Client: The target is the toxin CcdB from Reyranella, possibly just one domain of it: MQLEVFANPLPRARRAFPYVVVLQSDISVQGSERIITFLAARSQVASVVGRLTPIVEFAGKEFVVLMPWMTSVPVSELRTPVADLRGFRDRIVDAIDWLFLDI

The starting binder is this nanobody: QVQLVETGGGLVQAGGSLRLSCVASGGTSGIVVTGWFRQAPGKERDFVAGILRGFPSTYYQDSVKGRFTISRDNAKNTVYLQMNSLKPEDTAVYYCKALVANLGDRPGPDHVWGRGTLVTVSS

Modelled complex:
């Protein structure tokens, strides 16, 4: 499930952010929540974004990873994965580091 | 709400060792990164070390690399900082920090800080 892409389960945000990516892998033993963040199509982003919002690609399209918007959702809301971002692991981890450092 | 409590600070001679503990409580399933910062008197709070949850990734400021080791015990919701070969310039208040994702669609994670624990390294 870690670094897999799902349809956005949150109805209020789904229009702007069609997909989410799971950021964590070790929660299943103690929790029903997963840490996720949102993906926005790069074509819908008006400006170039920085290290906190890396660019990833799947299904022939570029997406911006909105790391500052990370949240948790119930695992029951994450059903069929639609893509896999394991090839972008280093870029995603780097954005988490920058967010934690608050630079 | 996540709360962080640091323990293990104290007075130690140069060349000595200490182990700091950061115990997390509350909604700990949302923790993404936990780490340590330190603040020497009259200085800004500086990054020391961090550990990601669910990735095999640890980070160290250059000045502590090879001397300090960060580790995590998920069963105890505890992050440790093993400090070896301590120097007087390591004297500071050490703060635990966590990056915590919030439930729902609200913007941004929380940046949660502990109260700090004093480490004094005498020459």
């Amino acid at each position: 499930m870690q670094l897999e892409v799902f349809a956005n389960p949150l109805p209020r945000a789904r229009r702007a952010f069609p997909y989410v990516v799971v950021l964590q892998s070790d929660i299943s033993v103690q929790g029903s929540e997963r840490i996720i963040t949102f993906l926005a199509a790069r074509s819908q982003v008006a400006s170039v974004v920085g290290r906190l919002t890396p660019i990833v690609e799947f299904a022939g399209k570029e997406f911006v990873v909105l790391m500052p918007w990370m949240t948790s959702v119930p695992v029951s809301e994450l059903r069929t994965p639609v893509a896999d971002l394991r090839g972008f692991r280093d870029r995603i981890v780097d954005a988490i580091d920058w967010l934690f450092l608050d630079i | 709400q996540v709360q962080l409590v640091e323990t293990g600070g104290g007075l130690v001679q140069a060349g000595g060792s200490l182990r700091l503990s950061c115990v997390a409580s509350g909604g700990t399933s949302g923790i993404v990164v936990t780490g340590w910062f330190r603040q020497a008197p009259g200085k800004e709070r500086d990054f020391v070390a961090g550990i990601l949850r669910g990735f095999p990734s640890t980070y160290y400021q250059d000045s502590v690399k090879g001397r300090f080791t960060i580790s995590r015990d998920n069963a105890k919701n505890t992050v440790y900082l093993q400090m070896n070969s301590l120097k007087p310039e390591d004297t500071a208040v050490y703060y635990c920090k966590a990056l915590v994702a919030n439930l729902g669609d609200r913007p941004g994670p929380d940046h949660v800080w502990g109260r700090g624990t004093l480490v004094t390294v005498s020459s």

Where does it sit?

Consultant: It covers a helical stretch of the target from R89 to L101, loop residues around Q2 and M70, and strand residues I35, T71 and S72. Numbering runs sequentially along each chain, with no antibody scheme. None of these binders has been made or tested, so structures and outcomes alike are predictions.

Client: Call the best design so far the reference. Does the first trial, binder mutation R106→N, gain or lose affinity against it?

Consultant: It is predicted to lose a great deal. R106 in CDR3 has no steady target contact, yet the variant cannot be placed with confidence. A positive charge goes, but the contacts don't explain the loss.

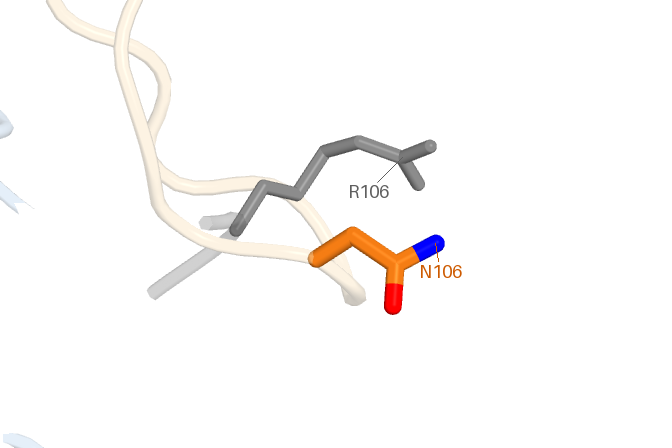
R106→N, with the old side chain gray and the new one orange; target residues, blue in these close-ups, are too distant to appear here. Only one of the repeated predictions is pictured each time, with dashes for its possible hydrogen bonds; the text counts only contacts that most of the models share.

Client: Is T34→I likely to hurt the interaction?

Consultant: Yes, badly, by prediction. T34 in CDR1 only grazes target F100, and the variant has no reliable pose. The larger isoleucine may disturb the nanobody's own packing.

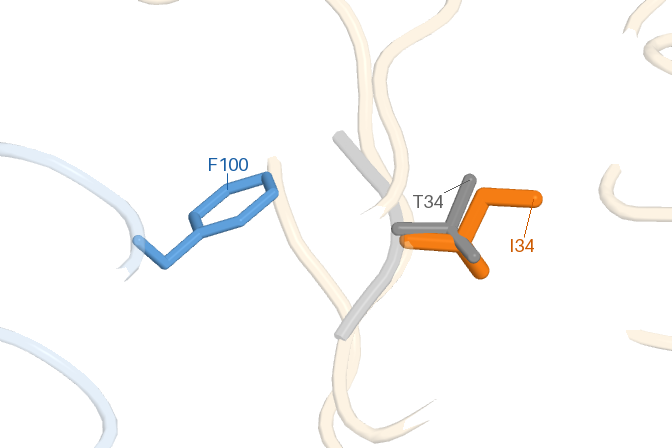
T34→I beside target F100.

Client: Is it a worse binder with A101→S and G104→P together?

Consultant: Yes, modelled binding is far worse. In CDR3, A101 rests against target I35, M70 and T71, while G104 skims target T71 and S72. No convincing complex emerges. Serine adds polarity at a greasy patch and proline restricts the backbone, so either could be responsible.

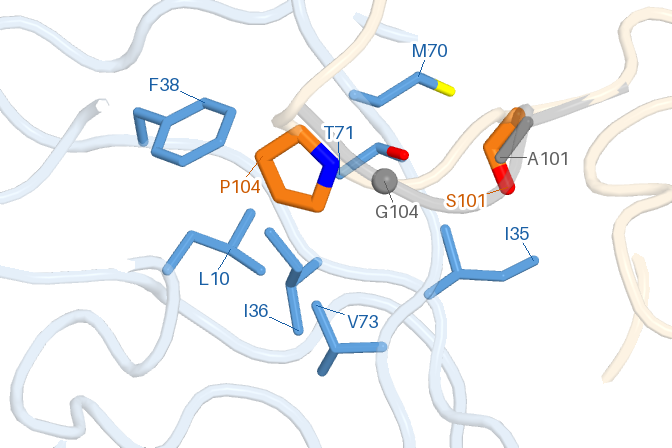
A101→S and G104→P laid onto the reference pose, near target I35, M70, T71 and V73.

Client: Is K97→R a favourable change?

Consultant: No, it is predicted to be unfavourable. K97 in CDR3 lies against target F100 and hydrogen-bonds to its backbone. Arginine keeps the charge, but its broader tip may fit less well; the variant's placement is uncertain.

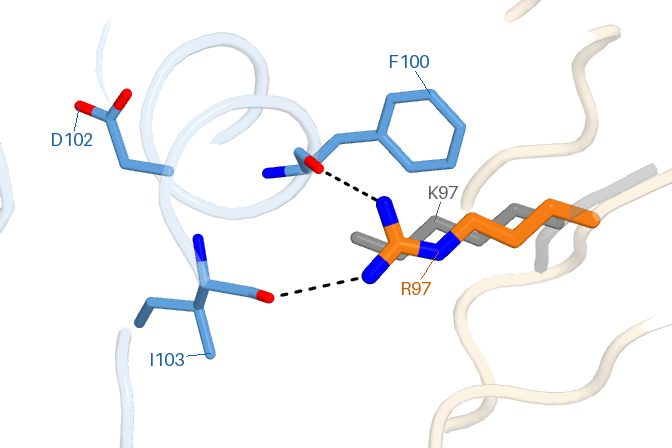
K97→R with target F100, D102 and I103.

Client: Does F55→E gain or lose affinity?

Consultant: Predicted affinity falls sharply. The F55 ring in CDR2 nestles among target Q2, L3, L23, R89 and V93. Glutamate yields no dependable pose, probably because this largely hydrophobic pocket suits a charge poorly, even with target R89 nearby.

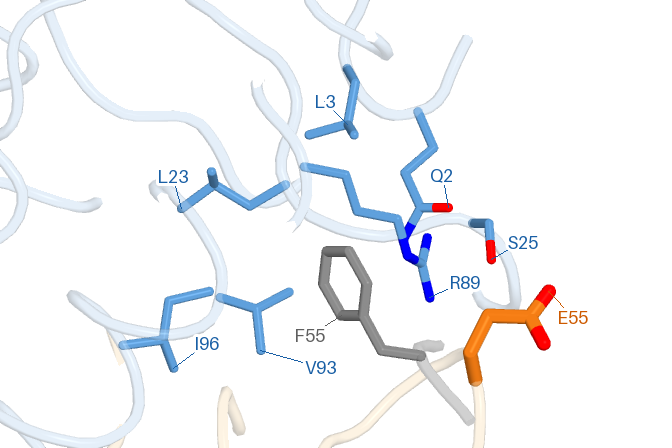
F55→E laid onto the reference pose, among target Q2, L3, L23, R89 and V93.

Client: Would R53→N hurt the interaction?

Consultant: Yes, it is expected to. R53 in CDR2 only brushes target Q24, and the variant's position is unresolved, so the contacts offer little explanation.

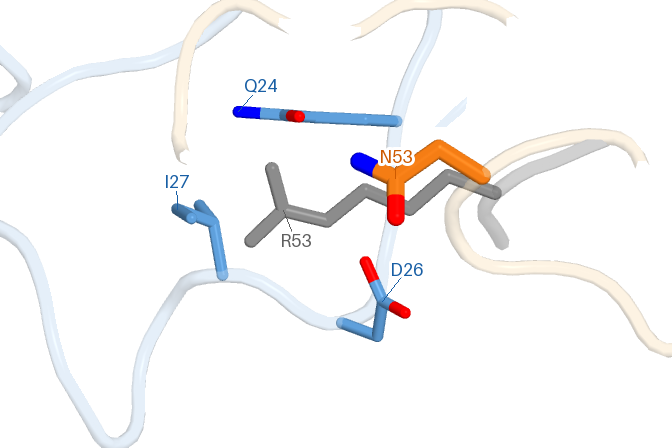
R53→N laid onto the reference pose, near target Q24, D26 and I27.

Client: Does the nanobody bind worse after V33→L?

Consultant: Yes, far worse in the prediction. V33 in CDR1 presses on target F100, as do framework residues F37 and F47. Leucine gives no trustworthy pose, which suggests little spare room around that ring.

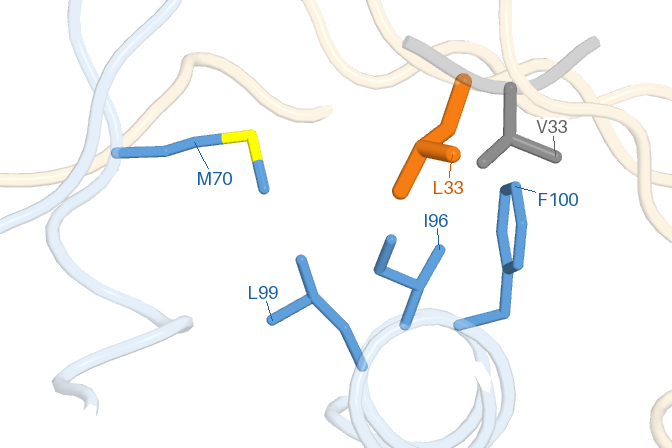
V33→L with target M70, I96, L99 and F100.

Client: Is G54→N with R106→N favourable?

Consultant: No, the pair is computed to be strongly unfavourable. G54 in CDR2 hydrogen-bonds through its backbone to target Q2, binder R106 has no lasting contact, and the variant finds no clear placement. R106→N does similar damage alone, so this says little about G54→N.

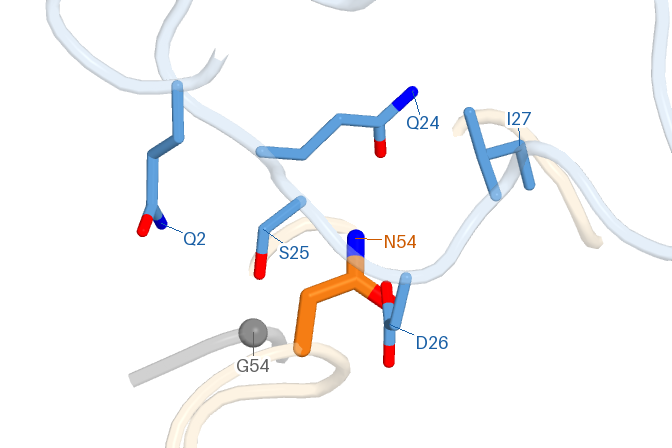
G54→N laid onto the reference pose, near target Q2, Q24 and S25.

Client: Do Y59→Q and L99→K gain or lose affinity?

Consultant: Together they lose much of the predicted affinity. Y59 in CDR2 touches and hydrogen-bonds to target D97, while binder L99 in CDR3 meets target L99 and F100. The new contacts are uncertain. Burying lysine there is plausibly costly, but the mutations aren't separated. The starting design remains the reference.

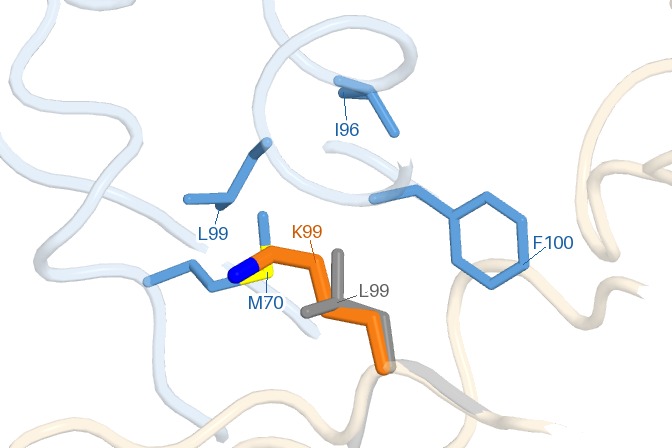
Binder L99→K laid onto the reference pose, with target M70, I96, L99 and F100.

Client: Are G54→N and L103→R likely to hurt?

Consultant: No, they are predicted to help greatly, and both enter the reference. Binder N54 keeps the backbone bond to target Q2, lies against Q24 and S25, and adds hydrogen bonds to Q24, S28 and the S25 backbone. An amide can both donate and accept, which suits this polar loop.

In CDR3, L103 hardly reaches target T71 and S72, whereas R103 forms a salt bridge with target E33. Binder P109 loses its contact with target P68. Either mutation, or both, could supply the gain.

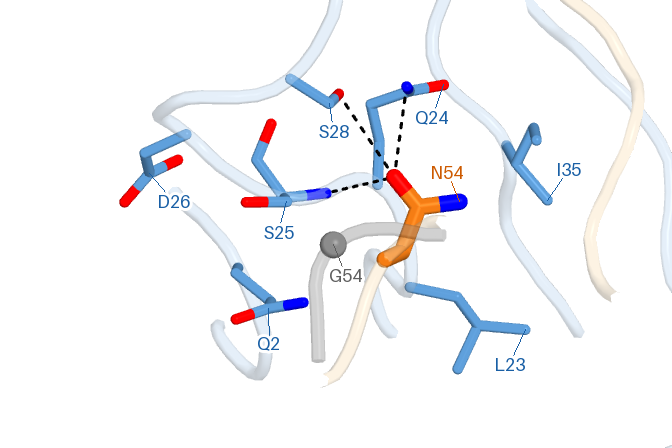
G54→N with target Q2, Q24, S25 and S28.

Client: Is binding worse than in this new reference after binder L99→G?

Consultant: Yes, it is modelled as far worse, with no credible pose. Glycine removes the side chain that covers target L99 and F100 and loosens the backbone. Along with the lysine trial, this suggests the position needs hydrophobic bulk.

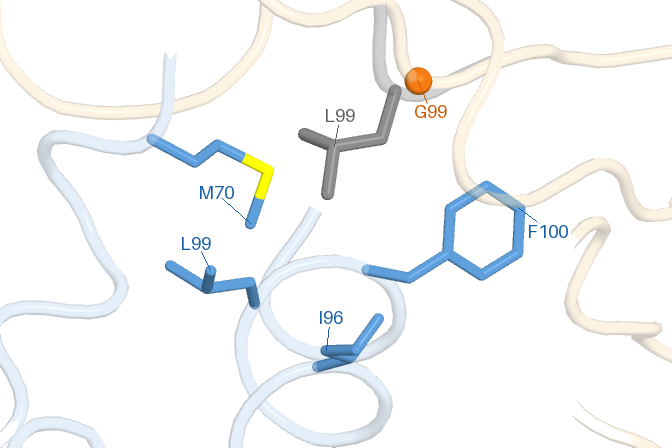
Binder L99→G facing target M70, I96, L99 and F100.

Client: Is F55→L favourable?

Consultant: No, the prediction is very unfavourable. In the reference, binder F55 contacts target Q2, L3, R89, V93 and I96; the leucine variant cannot be reliably positioned. Since both leucine and glutamate fall short, the pocket seems to need the ring's size and shape as well as its greasiness.

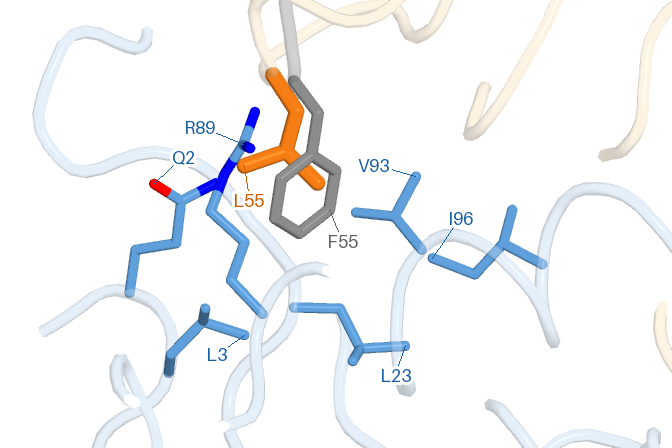
F55→L among target Q2, L3, R89, V93 and I96.

Client: Does L52→N gain or lose affinity?

Consultant: It makes a large predicted gain and joins the reference. L52 in CDR2 leans on target V93 and I96, while N52 only lightly meets those two and D97. Elsewhere, binder G108 gains a backbone-to-backbone hydrogen bond with target M70, binder N54 loses its bond to target Q24, and binder H111 stops packing against target D102.

Less contact at the mutated position doesn't obviously explain a gain. Perhaps a slightly smaller, polar residue sits more comfortably beside target D97 and lets the nanobody settle differently.

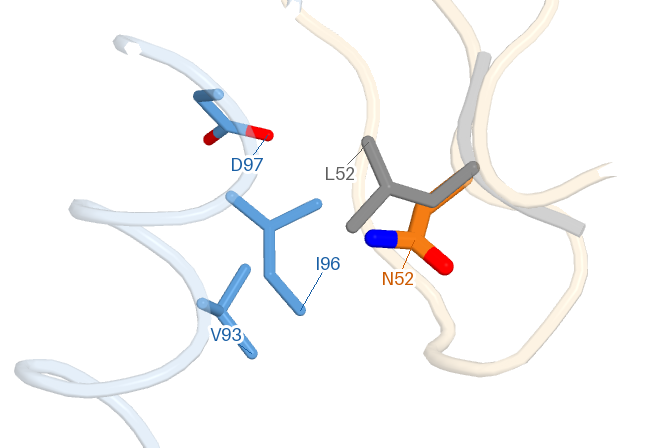
L52→N beside target V93, I96 and D97.

Client: Would N54→L with Y59→S hurt the interaction?

Consultant: No, it is expected to stay about the same, and the reference is unchanged. Binder L54 keeps the backbone bond to target Q2 and trades the bonds to S25 and S28 for packing against L23 and I35, still touching Q24. Binder S59 loses the tyrosine's hold on target D97. Both mutations may be harmless, or their effects may cancel.

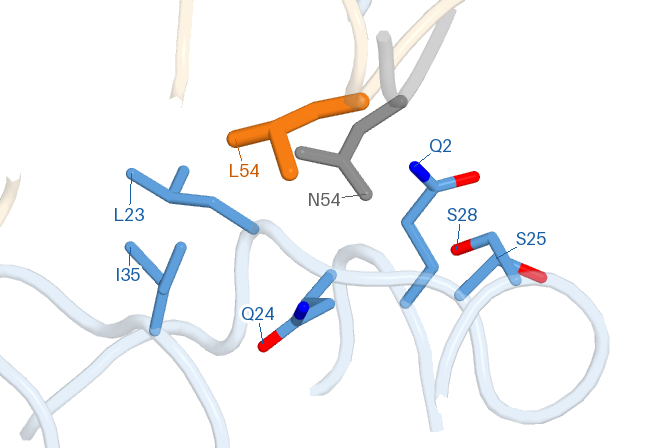
N54→L with target Q2, L23, Q24, S25, S28 and I35.

Client: Is it a worse binder after N52→Y?

Consultant: Yes, predicted binding is far worse. Where asparagine makes only glancing contact, tyrosine presses on target V93, I96 and D97, hydrogen-bonding to D97 and to the backbones of V93 and D97. However, binder F55 loses target I96, and binder H111 exchanges its hydrogen bond to the target D102 backbone for packing. The big ring may push the neighbouring interface out of place. Across asparagine, leucine and tyrosine, the bulkier residue fares worse.

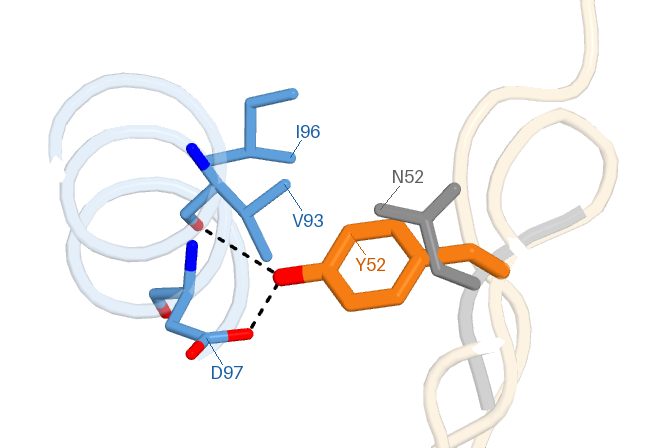
N52→Y against target V93, I96 and D97.

Client: Is V32→S favourable?

Consultant: It is neutral in the prediction and isn't carried forward. V32 in CDR1 touches target I35 and M70, and serine keeps only M70. Binder N54 regains its bond to target Q24 and binder L99 picks up target M70, which may compensate.

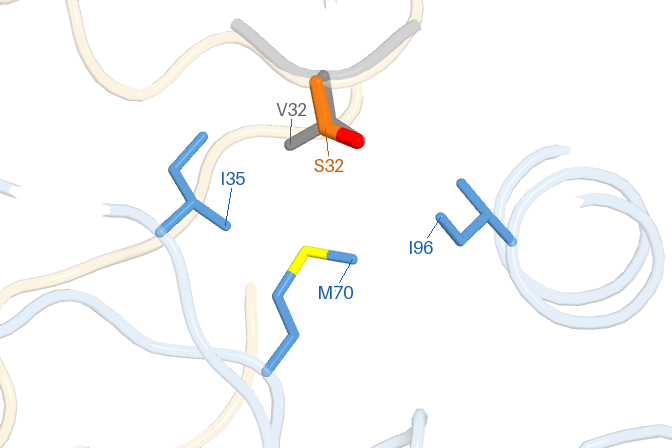
V32→S with target I35, M70 and I96.

Client: Which design is best overall?

Consultant: The one carrying L52→N, G54→N and L103→R, which has a confidently modelled interface and is predicted to bind far better than the start: QVQLVETGGGLVQAGGSLRLSCVASGGTSGIVVTGWFRQAPGKERDFVAGINRNFPSTYYQDSVKGRFTISRDNAKNTVYLQMNSLKPEDTAVYYCKALVANRGDRPGPDHVWGRGTLVTVSS

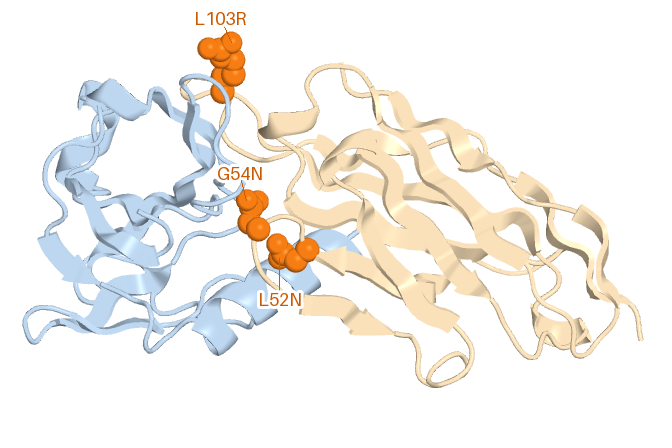
The final complex, with the target pale blue, the binder pale orange and the side chains that differ from the start as orange spheres.

Client: What does this target want from a binder?

Consultant: The predictions favour a closely fitted hydrophobic core. Binder F55 supplies an aromatic ring to the pocket by target L3, V93 and I96. Binder V33, F37, F47, K97 and L99 surround target F100, with valine preferred to leucine at 33, lysine to arginine at 97, and leucine to glycine at 99. CDR3 also lays backbone hydrogen bonds along target M70 to S72.

Around that core, they favour a compact polar residue at binder position 52, and N54 together with R103. Binder N54 bonds to the target's S25 and S28 loop. In the final model, binder R103 bonds through its backbone to target T71 and the salt bridge is absent, so that bridge is doubtful. Serine is tolerated at binder position 32, as is the pair L54 and S59.

They argue against a bulky residue at binder position 52, charges at 55 or possibly 99, isoleucine at 34, and S101 combined with P104. They also favour keeping binder R53 and R106 over asparagine, even though neither makes much contact with the target.